Side-chain replacements in a minibinder against 2-phospho-L-lactate guanylyltransferase

The binder covered a surface formed by several β-strands, their adjoining loops and parts of the neighbouring helices in 2-phospho-L-lactate guanylyltransferase from Methanoculleus marisnigri. This surface, which included the target's amino terminus, presented aromatic and aliphatic side chains among polar ones and exposed backbone groups. The 92-residue minibinder met it with three strands, a loop and part of its first helix. No binding was measured: the structures were computed, and every outcome was inferred from them.

Target sequence: MYFHALIPFKPVNPKTRLSCILNQEEREAFARAMLEDVIAAVQKSGCSATLLCTHSFKHENALVAVRTEPLNDAINWALGQFHCPALIIMGDIPLVTAGDIQRLIRTEKDMSIVPGRGGGTNIIFLKKPRCFRADYYGASFLDHMRIAEECGFSVEVIDSFRMSTDIDEKEDLVEILIHGKGRRSREYLENSGFSIALDEKGRVGVQRDPHEEAL

Starting binder sequence: MKDYGGLTKAQVKRLLDAYKAKAKRLDPSLTPDGLKVNSVQDGDTLIISVAAQFADKDGELAALLGSRIEVSADASEAEVNAAVDAAIKELN

In silico complex, binder last:
């Protein structure tokens, strides 16, 4: 069955919650490394992707559509253009695997969905994308479940550590360093001087060694 | 492997021509705006994804069309051509 991935991506000034430990250029490179991990998982599942970008962007292995409106508006506009099942997958889940994606697309339901940490939504698979309206603000997982009911869609909820681990804050970086062997996002962090460290209370976190660039 | 991950340029052109025909049935004003071919080998199977974007007269994305082709990793050109024929038939 043919399906197509839609990956929202902000190439300029992404991941501002990481500003405490990454400058803008570094956040752009790190967000790109995470995006590459997601694209690789999508491609390994045997799927092509369109990057729905807020700015002009080029990618060797993915199609690009540029939209400057807010996330909900851009995604819902893009869903109107689908003539096949749609996989909406966030670009900040670098631990995702091709097998994870294959679980989502094999659903017997109209839709499958993966919640994010903190009540968000990391992945939606839609057999009928033009009949759905996404809403990513607030407690979006619960809102998407309500929207699916209103559309008459049956839903499969799929939970996994890898699919539900979105990377937004410094505390999230530990998950890449532990579980991200072979990922471009982990390679980026290690080359940038990140390592596992314990805080004063013995909690596992990250630290960053001084690097060559002036701070 | 040719330029397109296990498809020849001629095979890709056949798929793109079929996508153009379907896009024209949706809206005669649509024009091609991008094409990507991706492939992955999963054991003895080669999985090929072909995706095409079409734009409206304002240059904005207006349709997404494509095919997923699964063949033996050692498939002959004739077997790949048959899979391309089947993918074209599946376009509604």
């Amino acid at each position: 069955m043919y399906f197509h991935a839609l990956i929202p991506f902000k190439p300029v000034n992404p991941k501002t919650r990481l500003s405490c430990i990454l400058n803008q250029e570094e956040r752009e490179a790190f967000a790109r490394a995470m995006l590459e991990d997601v694209i690789a998982a999508v491609q390994k599942s045997g799927c092509s992707a369109t990057l729905l970008c807020t700015h002009s962007f080029k990618h060797e292995n993915a199609l690009v559509a540029v939209r400057t409106e807010p996330l909900n508006d851009a995604i819902n506009w893009a869903l109107g253009q689908f003539h096949c099942p749609a996989l909406i997958i966030m670009g900040d889940i670098p631990l995702v695997t091709a097998g994870d994606i294959q679980r989502l697309i094999r659903t017997e339901k109209d839709m499958s969905i993966v919640p994010g940490r903190g009540g968000g939504t990391n992945i939606i698979f839609l057999k009928k994308p033009r009949c759905f309206r996404a809403d990513y603000y607030g407690a979006s997982f619960l809102d998407h479940m309500r929207i699916a009911e209103e559309c008459g869609f049956s839903v499969e909820v799929i939970d996994s550590f890898r699919m539900s681990t979105d990377i937004d804050e410094k505390e999230d970086l530990v998950e890449i360093l532990i579980h991200g062997k072979g990922r471009r996002s982990r390679e980026y962090l290690e080359n940038s001087g990140f390592s596992i460290a314990l805080d004063e209370k013995g909690r596992v976190g990250v630290q960053r060694d001084p690097h060559e660039e002036a701070l | 492997m040719k330029d397109y991950g296990g498809l020849t340029k001629a095979q890709v052109k056949r798929l793109l021509d079929a996508y153009k025909a379907k896009a024209k049935r949706l809206d005669p004003s649509l024009t091609p705006d991008g094409l990507k071919v991706n492939s992955v080998q999963d054991g003895d199977t080669l999985i090929i994804s072909v995706a095409a974007q079409f734009a409206d007269k304002d240059g904005e994305l207006a349709a997404l069309l494509g095919s997923r082709i699964e063949v033996s990793a050692d498939a002959s050109e004739a077997e790949v051509n048959a899979a391309v024929d089947a993918a074209i038939k599946e376009l509604n």

Round 1. L26Y+L64S replaced two binder leucines: Leu26, in the first helix, lay against target His83, and Leu64, in the third strand, contacted target His4 and Phe82 and shared a backbone hydrogen bond with Gln81. The pair was predicted to be harmless but no improvement, and the starting design was retained. Tyr26 formed a hydrogen bond to target His83 and Ser64 formed one to His4, while binder Ser49 and Gln53 each lost one. The polar gains may have been offset by these losses.

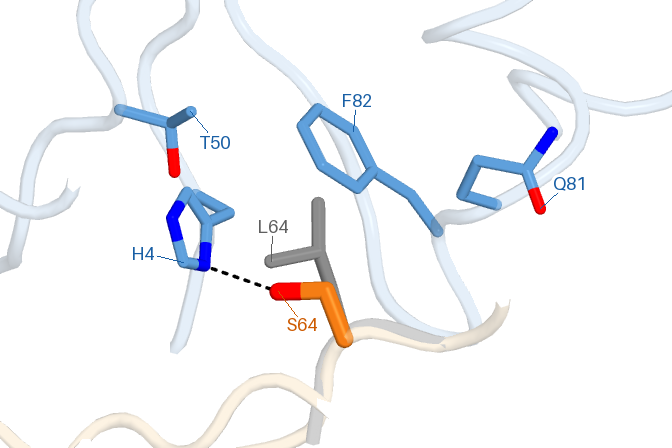
L64S near target His4, Gln81 and Phe82; in the close-ups the old side chain is gray, the new one orange and the target's residues blue. These views use one predicted model apiece and draw its polar contacts as dashes; the text counts only contacts that most of the models share.

Round 2. A51Q+L64T altered binder Ala51, in the second strand, which only grazed target Tyr2, His4, Ser48 and Leu63, together with Leu64 over target His4 and Phe82. The variant ranked far worse than the starting design. Thr64 kept the leucine's partners, and Gln51 made hydrogen bonds to target His4 and the Ser48 backbone, but binder Ser49 lost its own bond to that backbone and its contact with target Cys47. Glutamine may have crowded a space suited to alanine, although a cost from threonine could not be excluded.

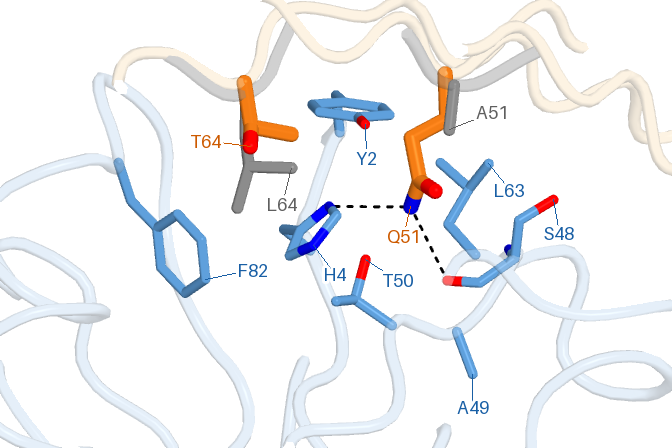
A51Q+L64T with target Tyr2, His4, Ser48, Leu63 and Phe82.

Round 3. L61W+L65Q+S67L changed binder Leu61, a loop residue resting on target Ala65, Trp77 and Gln81, and two third-strand residues: Leu65, which touched target His83, and Ser67, which scarcely reached Tyr2. The ranking was essentially unchanged, and the replacements were not kept. Trp61 extended to target Leu6, Thr50, Ala78 and Phe82, Gln65 moved to Tyr2 and Cys84, and Leu67 settled on Tyr2. The binder shifted, however, and its Gln53 lost hydrogen bonds to target Thr50 and Val64. Accommodating the new side chains plausibly cost as much as their extra contact provided.

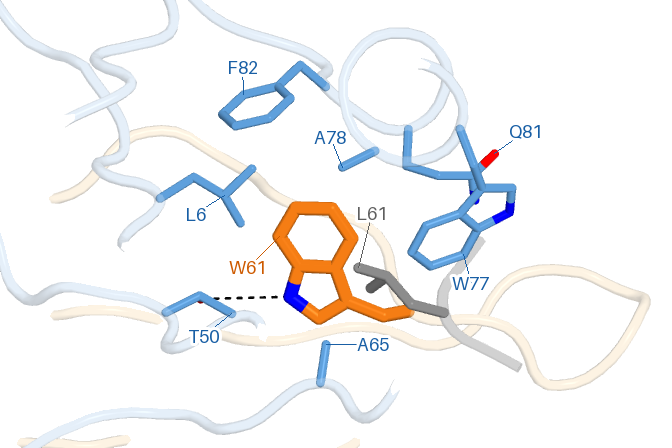
L61W among target Leu6, Thr50, Ala65, Trp77, Gln81 and Phe82.

Round 4. Q53V+R68N involved binder Gln53, in the second strand, which lay on target Leu63 and hydrogen-bonded to Thr50 and the Val64 backbone. Binder Arg68, in the third strand, ran along target Met1, Tyr2 and Gly46 and bonded to the backbone of Ser45 and Gly46. The result was a large predicted loss. The binder could no longer be placed reliably, so no new contacts were assigned. Valine has no side-chain hydrogen-bonding group and asparagine lacks arginine's reach, so either replacement could have removed a polar anchor.

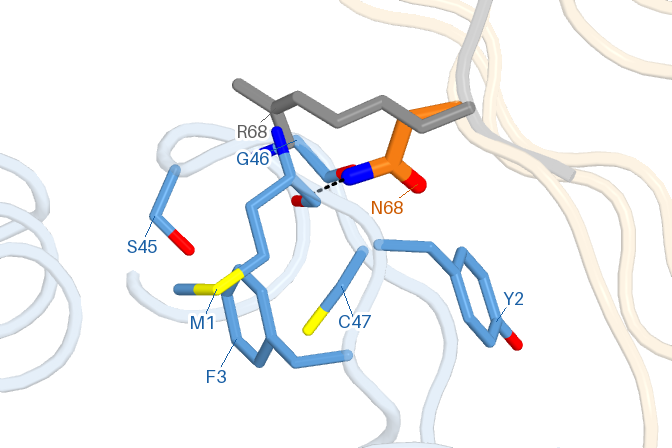
R68N with target Met1, Tyr2, Phe3, Ser45 and Gly46.

Round 5. L26Q+N38H+S49Y replaced binder Leu26 beside target His83, first-strand Asn38 beside target Gln43, and second-strand Ser49, which contacted target Cys47 and hydrogen-bonded to Ser48. This combination was expected to hurt considerably, and the starting design remained the best design so far. Gln26 gained hydrogen bonds to target His83 and Arg130, and His38 to Cys47 and Ser48, but Tyr49 touched only Gly46. Binder Val40 also left target Lys44, and Arg68 lost its contacts with target Met1 and Tyr2. The bulkier residues at 38 and 49 may have disturbed the close fit of the strands.

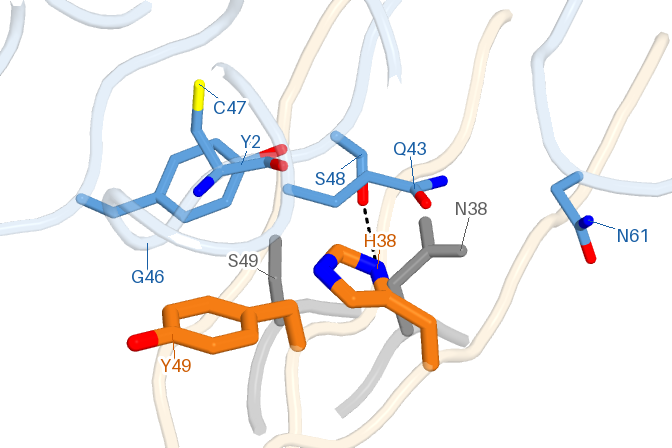
N38H+S49Y beside target Gln43, Gly46, Cys47 and Ser48.

Round 6. Q53H+L64A exchanged binder Gln53, the partner of target Thr50, Leu63 and Val64, and shortened Leu64 over target His4 and Phe82. The variant ranked about level with the starting design and was set aside. His53 preserved the hydrogen bond to Thr50 and the contact with Leu63, though not the bond to Val64, while Ala64 kept Phe82 and lost His4. Histidine appeared to perform enough of glutamine's role, and the full leucine side chain at 64 seemed dispensable in this setting.

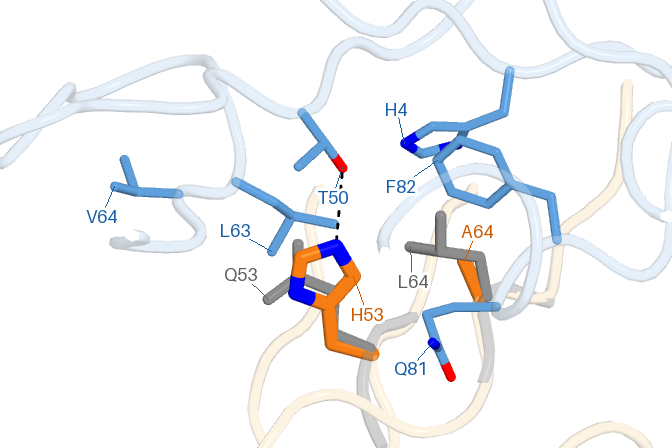
Q53H+L64A with target His4, Thr50, Leu63, Val64 and Phe82.

Round 7. L26I+K36M+G66A changed binder Leu26, next to target His83; Lys36, in the first strand, which lay across target Asn61, Ala62 and Leu63 and bonded to the Glu60 backbone; and third-strand Gly66, in marginal contact with target Tyr2. Neither a gain nor a loss was predicted, so the starting design stood. Ile26 stayed on His83, Ala66 reached target Cys84, and Met36 retained the lysine's packing without its hydrogen bond. This suggested that the hydrocarbon portion of residue 36 mattered more than its charge.

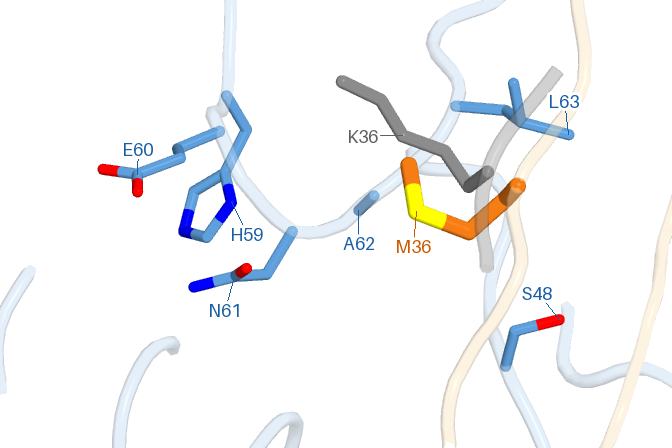
K36M alongside target Glu60, Asn61, Ala62 and Leu63.

Round 8. K36L+L61F replaced binder Lys36, on the target segment from Glu60 to Leu63, and binder Leu61, on target Ala65, Trp77 and Gln81. The variant ranked better and became the best design so far. Leu36 gave up the hydrogen bond but contacted target Ser48 as well as Asn61, Ala62 and Leu63. Phe61 lay against target Ala65, Ala78, Gln81 and Phe82. A compact aliphatic group and an aromatic ring probably covered these partly nonpolar patches more effectively, although their contributions were not separated.

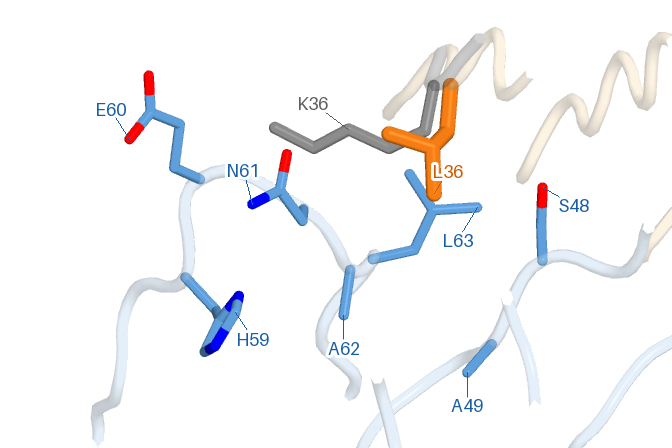
K36L alongside target Ser48, Glu60, Asn61, Ala62 and Leu63.

Round 9. L36S+A51L shortened binder Leu36, which covered target Ser48 and Asn61 to Leu63, and enlarged Ala51, which lightly brushed target Tyr2, His4, Ser48 and Leu63. The pair was predicted to be very harmful relative to the round 8 design and was discarded. No dependable arrangement of the complex emerged. Loss of nonpolar surface at 36 or crowding at 51 could have been responsible, the latter agreeing with round 2.

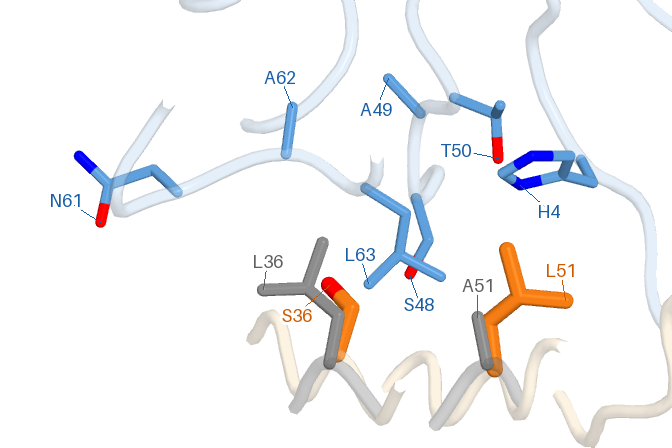
L36S+A51L with target His4, Ser48, Asn61, Ala62 and Leu63.

Round 10. L26I+S49T+L64I introduced β-branched side chains at binder Leu26, on target His83; Ser49, on target Cys47 and Ser48; and Leu64, on target His4 and Phe82, with backbone bonds to Gln81 and His83. The replacements were expected to help, and all three were carried forward. Both isoleucines kept the leucines' packing partners, although Ile64 lost the backbone bonds. Thr49 switched to target Tyr2 and a hydrogen bond with the Gly46 backbone. Because β-branched residues favor extended conformations, Thr49 and Ile64 may have steadied their strands. L26I had also appeared in the neutral round 7, but no replacement was isolated.

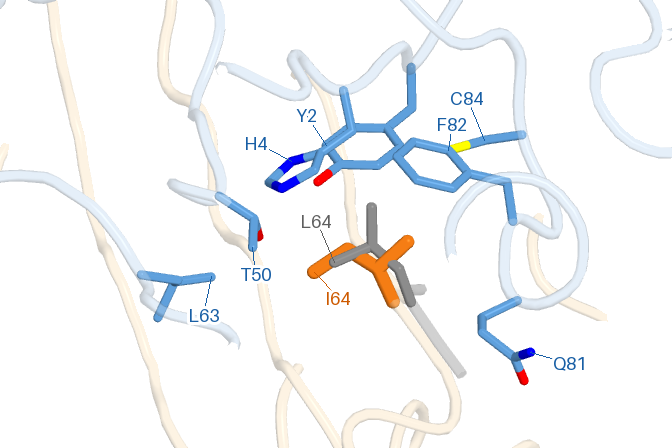
L64I near target Tyr2, His4, Gln81 and Phe82.

Round 11. I47L+I64T altered binder Ile47, in the second strand and by then only just reaching target Gly46, and Ile64, which covered target His4 and Phe82. The variant ranked worse than the round 10 design, which was retained. Leu47 made firmer contact with Gly46, Thr64 lost Phe82, and binder Thr49 traded its Tyr2 contact and Gly46 hydrogen bond for interactions that included target Cys47 and Ser48. Losing Phe82 was a plausible cause, since the tolerated serine and alanine at 64 had both kept it, but Leu47 might also have displaced Thr49.

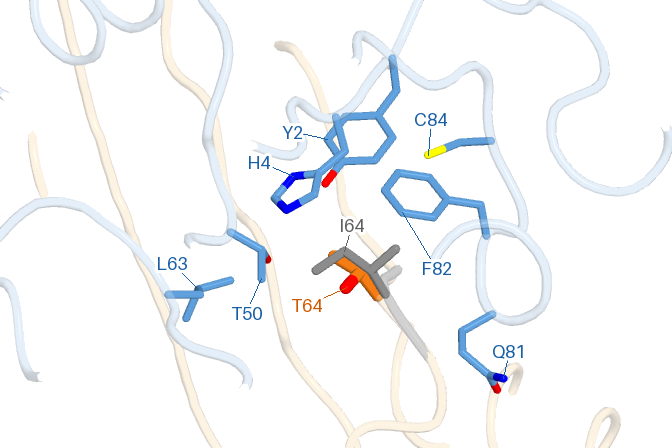
I64T near target Tyr2, His4, Gln81 and Phe82.

Round 12. T49N+A51F+G66V replaced binder Thr49, which engaged target Tyr2 and Gly46, and two small residues with only glancing contacts, Ala51 near target Tyr2, His4, Ser48 and Leu63, and Gly66 near Tyr2. A large predicted loss followed, and the variant was dropped. Its placement was too uncertain for contacts to be interpreted. Glutamine, leucine and phenylalanine at 51 had now each accompanied a steep decline, suggesting limited room there, although each had come with other replacements.

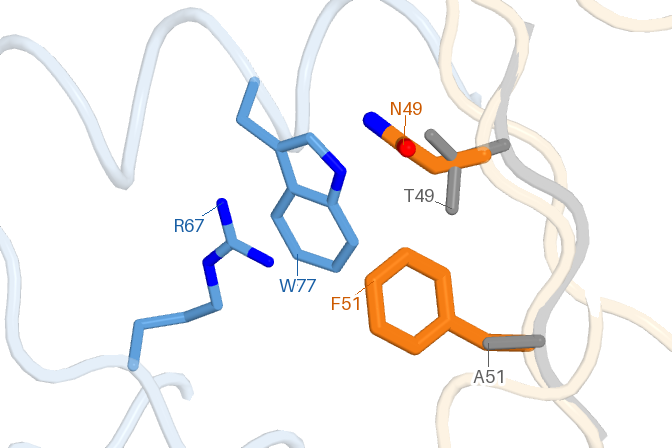
T49N+A51F with target Arg67 and Trp77, the earlier binder superimposed on the variant's pose.

Round 13. L35E+I48V changed binder Leu35, in the first strand, which hardly met target Leu63, and Ile48, in the second strand, which had no consistent target contact. The variant ranked slightly better and was adopted as the best design so far. Glu35 and Val48 remained as peripheral as their predecessors, and the only added contact was between binder Ala51 and target Tyr2. The contacts did not clearly explain this small gain.

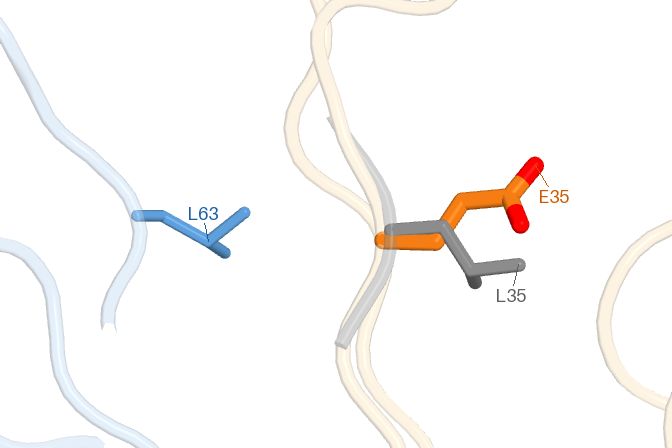
L35E with target Leu63.

Round 14. E35Y+N38Y placed tyrosines at binder Glu35, at the fringe of target Leu63, and Asn38, which rested on target Gln43 and hydrogen-bonded to its backbone. The pair was predicted to be harmful and was not kept. Tyr35 stayed marginal, whereas Tyr38 exchanged the Gln43 bond for bonds to the backbone of target Cys47 and Ser48, and binder Thr49 lost target Tyr2. As with histidine in round 5, a ring at 38 reached toward Ser48 and may have unsettled its neighbours despite making new hydrogen bonds.

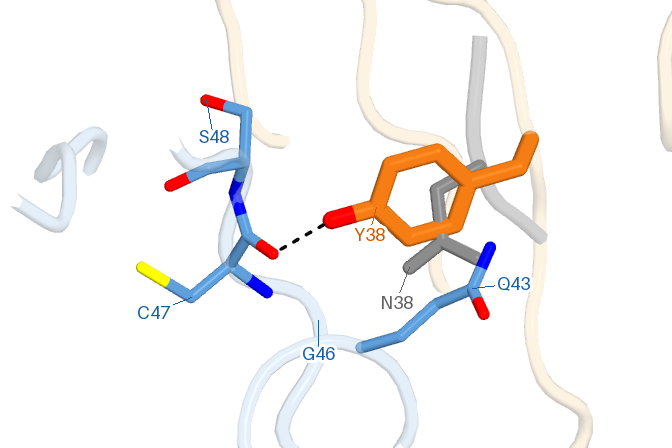
N38Y beside target Gln43, Gly46, Cys47 and Ser48.

Round 15. L36Q+I47L replaced binder Leu36, on target Asn61, Ala62 and Leu63, and Ile47, in faint contact with target Gly46. Compared with the round 13 design, the change was expected to hurt. Gln36 kept the leucine's partners and added a hydrogen bond to the target Glu60 backbone, and Leu47 closed on Gly46. Elsewhere, binder Glu60 lost target Trp77 and binder Arg68 lost target Met1. An amide may have suited the Ala62 and Leu63 patch less well than leucine did, but I47L, shared with round 11, was an equally possible cause.

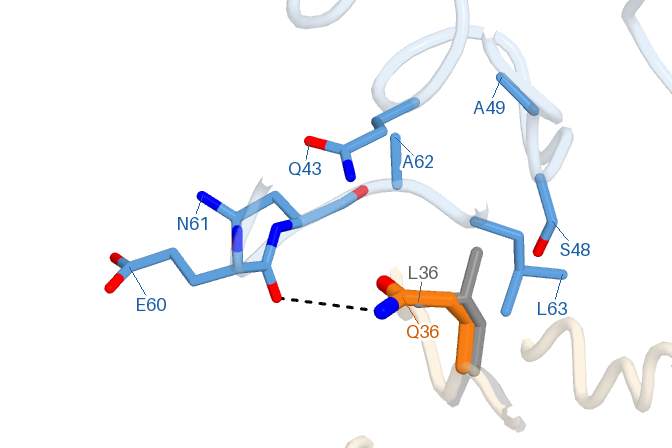
L36Q alongside target Glu60, Asn61, Ala62 and Leu63.

The best design overall came from round 13 and carried L26I+L35E+K36L+I48V+S49T+L61F+L64I. It ranked far better than the starting design, and its interface was predicted with confidence.

Final binder sequence: MKDYGGLTKAQVKRLLDAYKAKAKRIDPSLTPDGELVNSVQDGDTLIVTVAAQFADKDGEFAAILGSRIEVSADASEAEVNAAVDAAIKELN

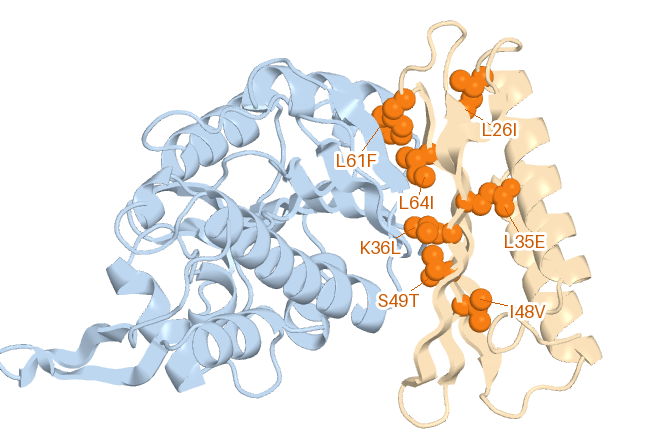
The whole final complex, with the target pale blue, the binder pale orange and side chains differing from the start as orange spheres.

Taken together, the predictions favored nonpolar side chains at four binder positions: leucine at 36 over target Asn61 to Leu63, phenylalanine at 61 among target Ala65, Trp77, Ala78, Gln81 and Phe82, isoleucine at 64 on target His4 and Phe82, and isoleucine at 26 on target His83. Around these, the favored design held a set of polar anchors. Binder Gln53 bonded to target Thr50 and Val64, a role that histidine could partly fill; the long Arg68 reached the backbone of target Ser45 and Gly46; and the compact Asn38 and Thr49 bonded to the backbone of target Gln43 and Gly46, respectively. Binder Glu60, in a salt bridge with target Arg67, and Val40, on target Lys44, persisted but were never varied.

The predictions disfavored designs that enlarged binder Ala51, placed rings at 38 or 49, put serine or glutamine at 36, carried Thr64 or Leu47, or shortened Gln53 and Arg68 together. Since every round combined replacements, these assignments remained inferences. Added hydrogen bonds were by themselves a poor guide to improvement, and the models preferred well-fitted nonpolar side chains, small residues where the strands lay close to the target, and retention of the anchors at 53 and 68.